Engineer: The site centres on a phenylalanine in one of the target's helices, with leucines and methionines around it. The target is integration host factor subunit alpha from Gammaproteobacteria, part of a DNA-bending protein, and the binder is a nanobody.

Target sequence: MALTKADMVEMLYEQLGLNKREAKELVESFFEEVRLALENGRDVKLSGFGNFVLRTKKERPGRNPKTGQEIPISARRVVTFRPGQKLKARVEAYAGNQQ

Starting nanobody: QVQLQESGGGLVAAGGSLRLSCAASGNSLDDYLTGWYRQAPGKERELVASIIDPDLTYYADSVKGRFTISRDNAKNTVYLAMASLKPEDTAVYYCAALDLAAIFLGRSSRKKNGYWGQGTQVTVSS

Co-folded model of the target and the binder:
């Protein structure tokens, strides 16, 4: 079962006693701030979890496979998530490997 | 595992300023969602402000523009700078921290993930 925003809201309620409205606002505000940072060209660093890193991919040649006509692939900005070491270790341990 | 100690509360005139401190020991606050809460007499405790890192902050509508949360990682301390204080800001202010990874790991983490300080009184006189 996938983790949802609702699961995060419940965690905040259980661990910190936030009412459901406050917890929902906090979760939604967090993701909105992440989105805004990325839209404005800023990486997002979440200590103990991982980083969202922006890269610019340059325009390059492309081709229409049916006609052979050159159609450039436009420059674009992409986002990559880089897990931190703590998260990687937790994920590897879940795969059932024992020390 | 994290121990939190608030300080900086006191009596201040309306329109005044105050800075609360929340010093942490045991673990670095880098990995925590840290926040300030307050509870006025006869009211439920409410979230005032929270911080994950310097660019990821949240403020309750009642304090936006007047309060600023910040974190000093070298001192392992979270601050709440309060300006333009009003009598309705009178409350006990609590610092709390939640392991950031616990939010994303959900129910698979069954250990204690949230920690509270003992509170500091802020009284704003009219």
């Amino acid at each position: 079962m996938a983790l949802t925003k609702a699961d995060m809201v419940e965690m905040l309620y259980e661990q910190l006693g936030l009412n459901k409205r406050e917890a929902k606002e906090l979760v939604e505000s967090f993701f909105e701030e992440v989105r805004l940072a990325l839209e404005n060209g800023r990486d997002v660093k979440l200590s103990g979890f991982g980083n969202f890193v922006l890269r610019t991919k340059k325009e390059r040649p492309g081709r229409n496979p049916k006609t052979g006509q050159e159609i450039p692939i436009s420059a674009r900005r992409v986002v990559t998530f880089r897990p931190g070491q703590k998260l990687k270790a937790r994920v590897e341990a879940y795969a059932g490997n024992q020390q | 595992q994290v121990q939190l100690q608030e300080s900086g509360g006191g009596l201040v005139a309306a329109g005044g300023s105050l800075r609360l401190s929340c010093a942490a020991s045991g673990n670095s606050l880098d990995d925590y969602l840290t926040g300030w809460y307050r509870q006025a007499p006869g009211k439920e405790r409410e979230l005032v402000a929270s911080i994950i890192d310097p660019d990821l902050t949240y403020y309750a509508d009642s304090v936006k523009g007047r309060f600023t949360i910040s974190r000093d990682n070298a001192k392992n301390t979270v601050y709440l700078a309060m300006a333009s204080l009003k009598p309705e800001d009178t409350a006990v202010y609590y610092c709390a921290a939640l392991d950031l990874a616990a939010i994303f790991l959900g129910r698979s983490s069954r250990k204690k993930n949230g920690y509270w300080g003992q509170g500091t009184q802020v009284t704003v006189s009219s």

Analyst: Every structure and outcome here is a computed prediction, with no assay behind it. Numbering runs sequentially along each chain, not by an antibody scheme. That phenylalanine is the target's Phe30, initially touched by the binder's Ile52 and Leu56 in CDR2 and Phe104 in CDR3. Each step is compared with the incumbent, the best design so far.

Engineer: What's the likely effect of leucine in place of the binder's Ile103, in CDR3?

Analyst: A predicted gain in binding, so the mutation is kept. Isoleucine meets only the target's Met8, while leucine also reaches Met11 and Leu12 on the same helix. Leucine branches farther from the backbone, which probably suits this hydrophobic patch. The binder's Asp30 also gains contact with the target's Ser47.

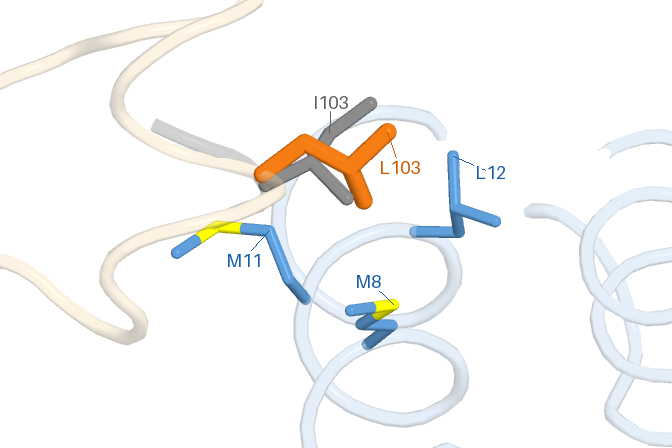
Leucine (orange) in place of Ile103 (gray), with the target's Met8, Met11 and Leu12 in blue. These views use one predicted model apiece and draw its polar contacts as dashes; the text goes by what most predictions agree on, which may be fewer bonds.

Engineer: Would valine in place of Leu103, with lysine in place of Gly114, both in CDR3, be a step backward?

Analyst: Yes, predicted binding worsens sharply, and the incumbent stays. Leu103 had its hydrophobic patch and Gly114 a backbone hydrogen bond to the target's Gln15, but the variant cannot be placed reliably on the target. Valine may be too short, or lysine may disturb the loop; neither can be singled out.

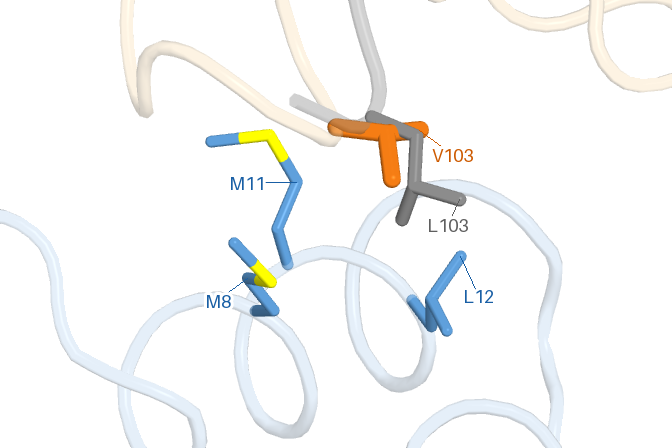
Valine in place of Leu103, with the target's Met8, Met11 and Leu12.

Engineer: Does isoleucine in place of Leu103, with tyrosine in place of neighbouring Leu105, lose or gain affinity?

Analyst: It loses predicted affinity, so both are dropped. Isoleucine retreats to the target's Met8 alone, and the binder's Asp30 leaves Ser47. Leu105 lay against the target's Leu87 and Arg90; tyrosine adds a hydrogen bond to Arg90 but gives up Leu87. Undoing the earlier gain at 103 plausibly contributes, leaving tyrosine's own effect uncertain.

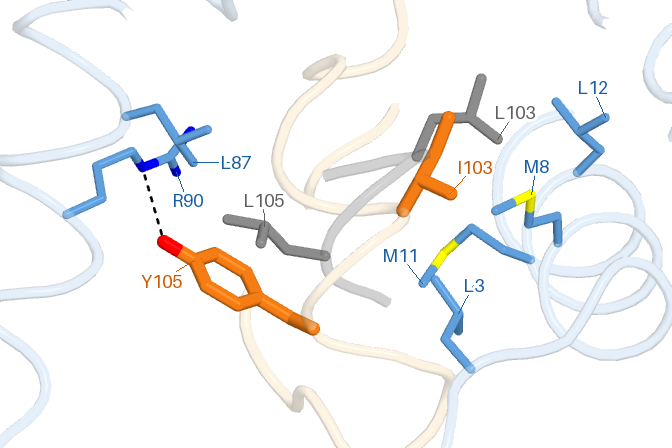
Isoleucine in place of Leu103 and tyrosine in place of Leu105, with target residues including Met8, Met11, Leu12, Leu87 and Arg90.

Engineer: With serine in place of Asp30 in CDR1 and leucine in place of Phe104 in CDR3, would the nanobody bind less well?

Analyst: No, it is predicted to bind better, and both mutations are carried forward. Serine only grazes the target's Ser47, which aspartate rested against. Leucine keeps the target's Phe30 and Phe49 but lets go of Met8. Meanwhile, the binder's Asp31 gains a hydrogen bond to the target's Gly48 backbone, and Leu105 reaches Phe49. The loops may settle more snugly, though the credit belongs to the pair.

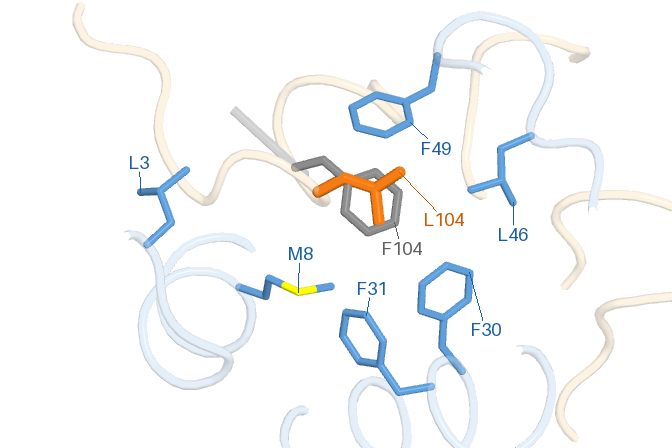
Leucine in place of Phe104, with target residues including Met8, Phe30 and Phe49.

Engineer: What's the likely effect of phenylalanine in place of Leu56, in CDR2?

Analyst: A gain in predicted binding, making this the new incumbent. By this stage leucine touches only the target's Glu33. The ring spans Phe30, Glu33 and Val34 on the helix and Val44 and Leu46 on a strand, probably filling a hydrophobic hollow that leucine left open. The binder's Leu33 also meets the target's Leu26.

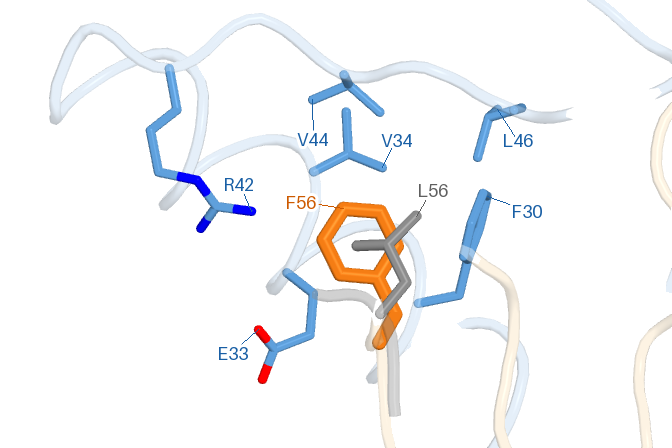
Phenylalanine in place of Leu56, with target residues including Phe30, Glu33, Val34, Val44 and Leu46.

Engineer: Would arginine in place of Lys111, in CDR3, be a step backward?

Analyst: No, the prediction is more like standing still, so lysine stays. Lysine makes a backbone hydrogen bond to the target's Gln15, whereas arginine keeps the positive charge but only brushes that residue. The bond seems to matter little.

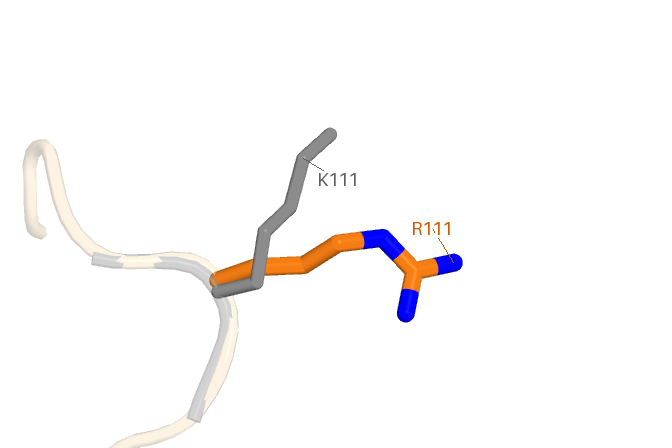
Arginine in place of Lys111, with no target residue near enough to show.

Engineer: Does tyrosine in place of Asn113, also in CDR3, lose or gain affinity?

Analyst: Neither, as modelled, and it is not adopted. Both residues lie against the target's Gln15 and make a backbone hydrogen bond to it, so the ring finds no new partner. Elsewhere, Leu103 picks up the target's Met11 and the binder's Arg110 moves away from the like-charged Arg90, but Phe56 loses the target's Leu46.

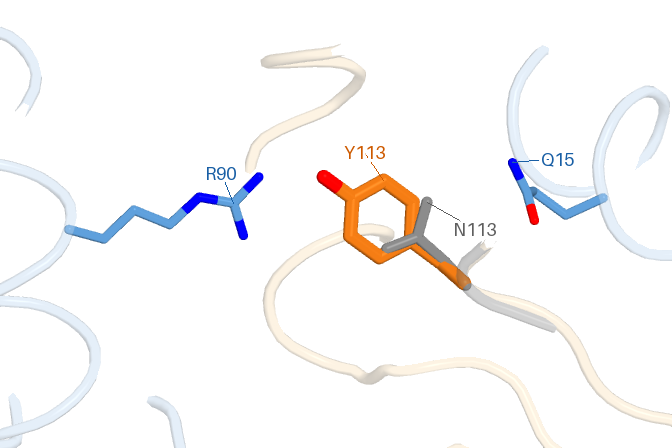
Tyrosine in place of Asn113, with the target's Gln15 and Arg90.

Engineer: Would leucine in place of Arg107, in CDR3, bind less well than the incumbent?

Analyst: No, about as well by prediction, and arginine remains. Arginine skims the target's Met11 and Tyr94; leucine skims Met11 and Arg90. Leu103 and Leu104 gain contact with the target's methionines, while Asn113 loosens against Gln15. Position 107 is probably too peripheral for a hydrophobic side chain to pay off.

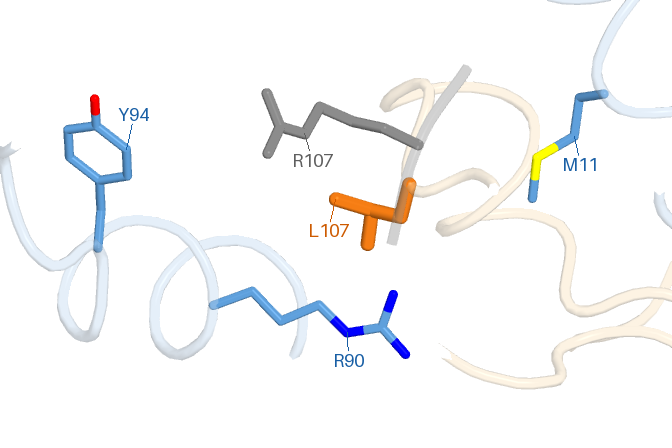
Leucine in place of Arg107, with the target's Met11, Arg90 and Tyr94.

Engineer: What's the likely effect of tyrosine in place of Asp99, in CDR3?

Analyst: No real change is predicted, so the incumbent holds. Aspartate forms a salt bridge with the target's Arg90, while tyrosine makes only glancing contact with Gly48 and Lys86, and Phe56 loses Leu46. The contacts alone would suggest a loss and don't explain the tie, though salt bridges open to water often contribute little.

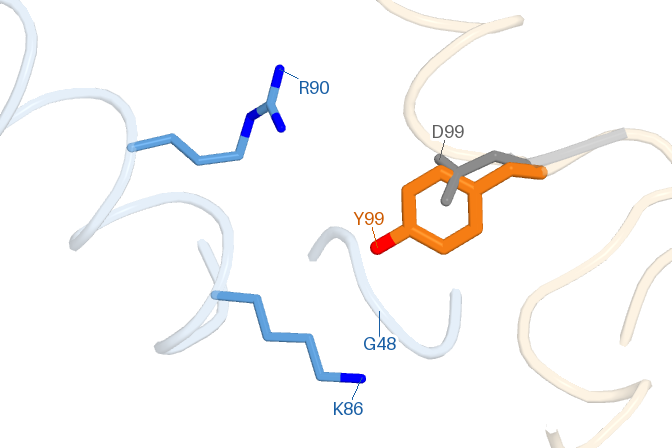
Tyrosine in place of Asp99, with the target's Gly48, Lys86 and Arg90.

Engineer: Would alanine in place of Ser30, in CDR1, be a step backward?

Analyst: No, computed binding holds level, and serine stays. In the incumbent, serine hydrogen-bonds to Ser47 in a target loop. Alanine lacks the hydroxyl and hardly reaches it, which suggests the bond is dispensable.

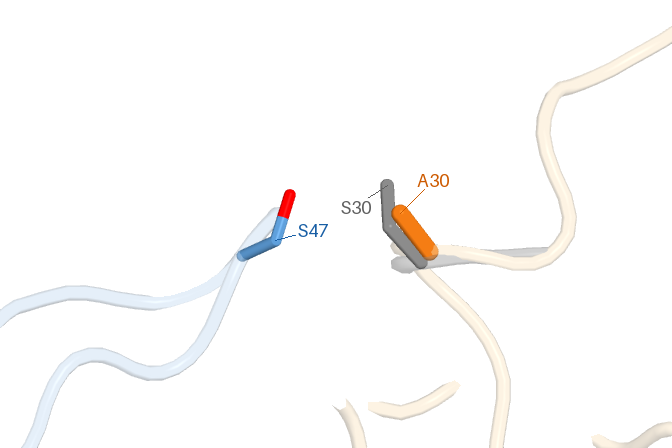
Alanine in place of Ser30, with the target's Ser47.

Engineer: Does arginine in place of Lys111, together with alanine in place of Gly114, lose or gain affinity?

Analyst: Neither gain nor loss is predicted, and neither mutation is kept. Both backbone hydrogen bonds to the target's Gln15 disappear: arginine has no lasting partner, and alanine simply leans on Gln15. Leu103 and Leu104 gain the target's Met11 and Met8 respectively, while Leu98 loses Leu12 and Asn113 loosens. These shifts may offset one another.

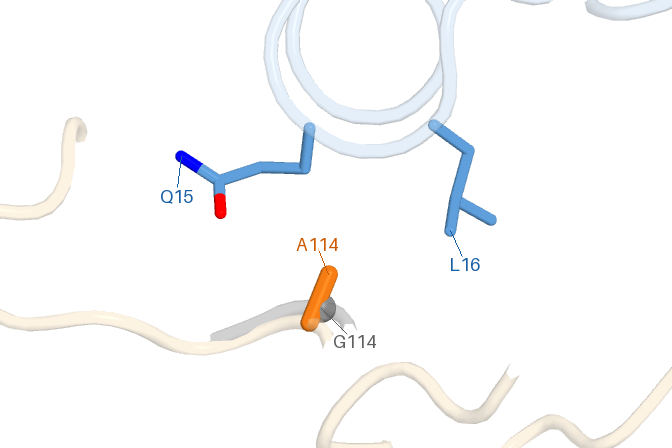
Alanine in place of Gly114, with the target's Gln15 and Leu16.

Engineer: Would asparagine in place of Asp53, in CDR2, bind less well?

Analyst: No, it is expected to bind about as well, so aspartate remains. Aspartate sits at the fringe of the target's Lys45, Leu46 and Ser47, and asparagine at the fringe of Lys45 and Leu46. With no salt bridge to Lys45 to break, removing the charge apparently costs little.

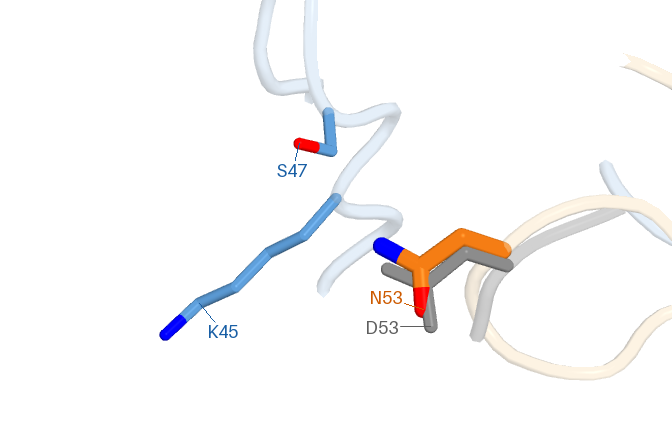
Asparagine in place of Asp53, with the target's Lys45 and Ser47.

Engineer: What's the likely effect of aspartate in place of Pro54, next along CDR2?

Analyst: Much the same predicted binding, and proline stays. Proline grazes the target's Lys45, but aspartate finds no stable contact despite its complementary charge. The binder's Asp31 gains contact with the target's Lys86, and Asp53 a hydrogen bond to the Ser47 backbone, without evident benefit.

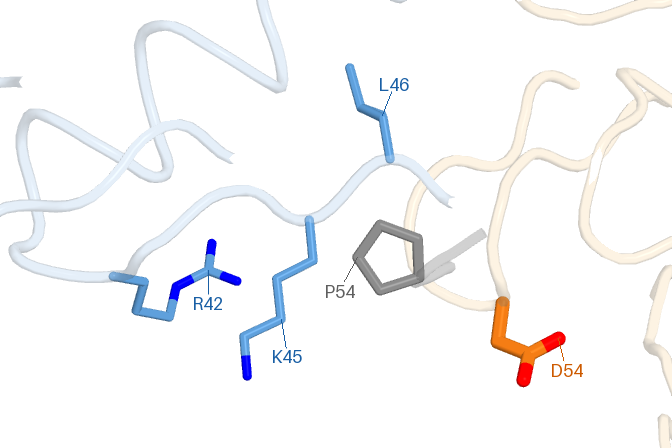
Aspartate in place of Pro54, with the target's Arg42, Lys45 and Leu46.

Engineer: Would phenylalanine in place of Leu103 be a step backward?

Analyst: No, it is a predicted draw, so leucine is retained. In this incumbent, leucine touches the target's Met8 and Leu12; the ring adds Leu26 and Val27. However, the binder's Leu33 loses Leu26, Leu98 loses Leu12, and Asp31 loosens against the target's Gly48. The ring seems to gain ground at other residues' expense.

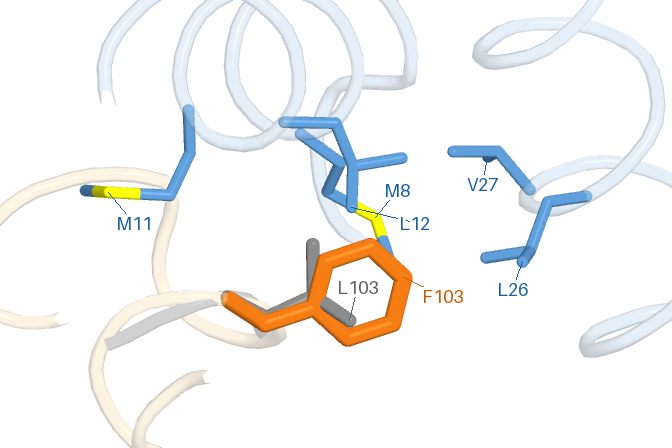
Phenylalanine in place of Leu103, with the target's Met8, Met11, Leu12, Leu26 and Val27.

Engineer: Does tyrosine in place of Lys111 lose or gain affinity?

Analyst: Predicted affinity hardly moves, and the incumbent stands. The backbone hydrogen bond to the target's Gln15 goes, with no steady replacement. Leu98 and Leu105 lose the target's Leu12 and Phe49 respectively, while the binder's Arg110 moves away from Arg90. As with arginine, little seems to depend on this position.

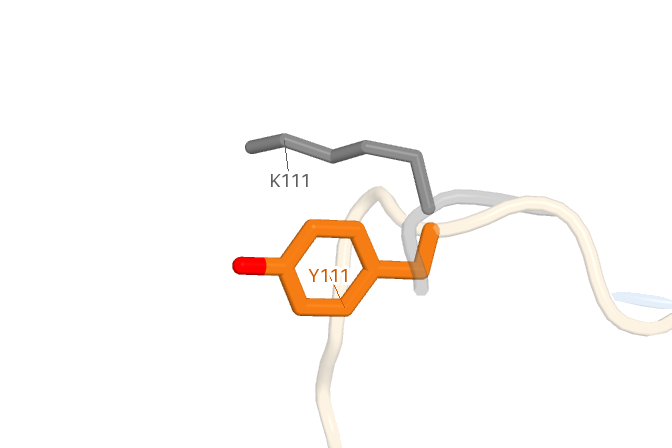
Tyrosine in place of Lys111, with no target residue near enough to show.

Engineer: Would glutamate in place of Gly114 bind less well than the incumbent?

Analyst: No, about as well in the prediction, so glycine stays. Glutamate rests against the target's Gln15 without glycine's backbone hydrogen bond. Asn113 loses its hold on Gln15 and Leu98 loses Leu12, while Leu103 gains Met11. Position 114 can apparently take a side chain, though that doesn't settle what lysine does there.

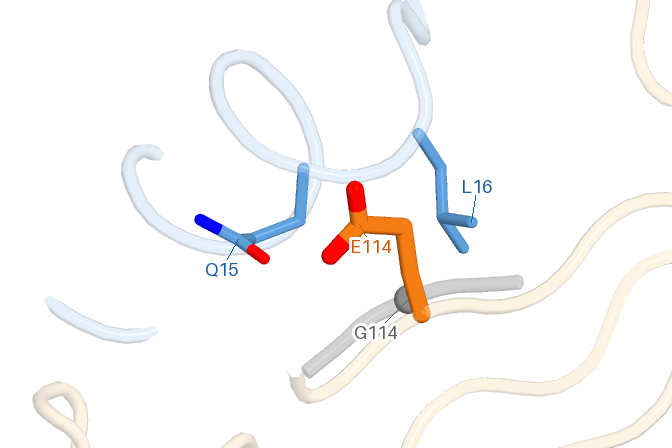
Glutamate in place of Gly114, with the target's Gln15 and Leu16.

Engineer: Which design comes out best overall?

Analyst: The one with serine in place of Asp30, phenylalanine in place of Leu56, and leucine in place of both Ile103 and Phe104. It is predicted to bind far better than the start, with moderate confidence in the modelled interface.

Final nanobody: QVQLQESGGGLVAAGGSLRLSCAASGNSLSDYLTGWYRQAPGKERELVASIIDPDFTYYADSVKGRFTISRDNAKNTVYLAMASLKPEDTAVYYCAALDLAALLLGRSSRKKNGYWGQGTQVTVSS

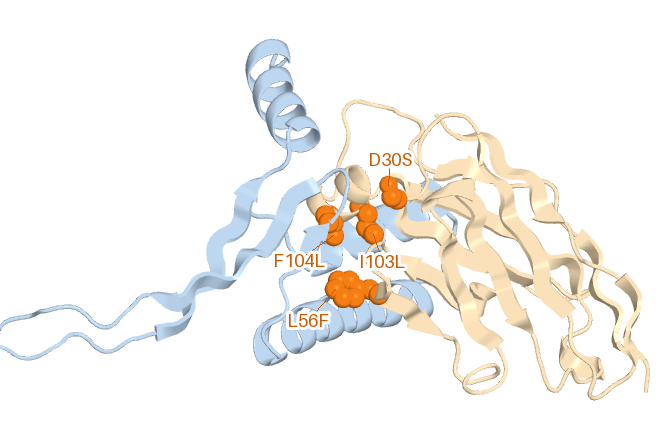
The final complex, with the target pale blue, the binder pale orange and the side chains that differ from the start as orange spheres.

Engineer: What does this target want from a binder?

Analyst: The predictions favor well-fitted hydrophobic side chains. Position 56 does better with phenylalanine, spanning the target's Phe30, Val34, Val44 and Leu46. Position 103 suits leucine, or equally phenylalanine, against Met8 and Leu12. Leucine at 104 fits against Phe30 and Phe49, though it is favored only as tested, alongside a small residue at 30. The binder's Ile52, Tyr58, Leu98 and Leu105 extend this surface, but none is varied alone.

Around the polar rim, near the target's Gln15, Lys45, Ser47 and Arg90, several hydrogen bonds and a salt bridge appear dispensable, and added rings or charge bring no predicted gain. The predictions argue against isoleucine at 103, whether alone or with tyrosine at 105, and most strongly against valine at 103 combined with lysine at 114.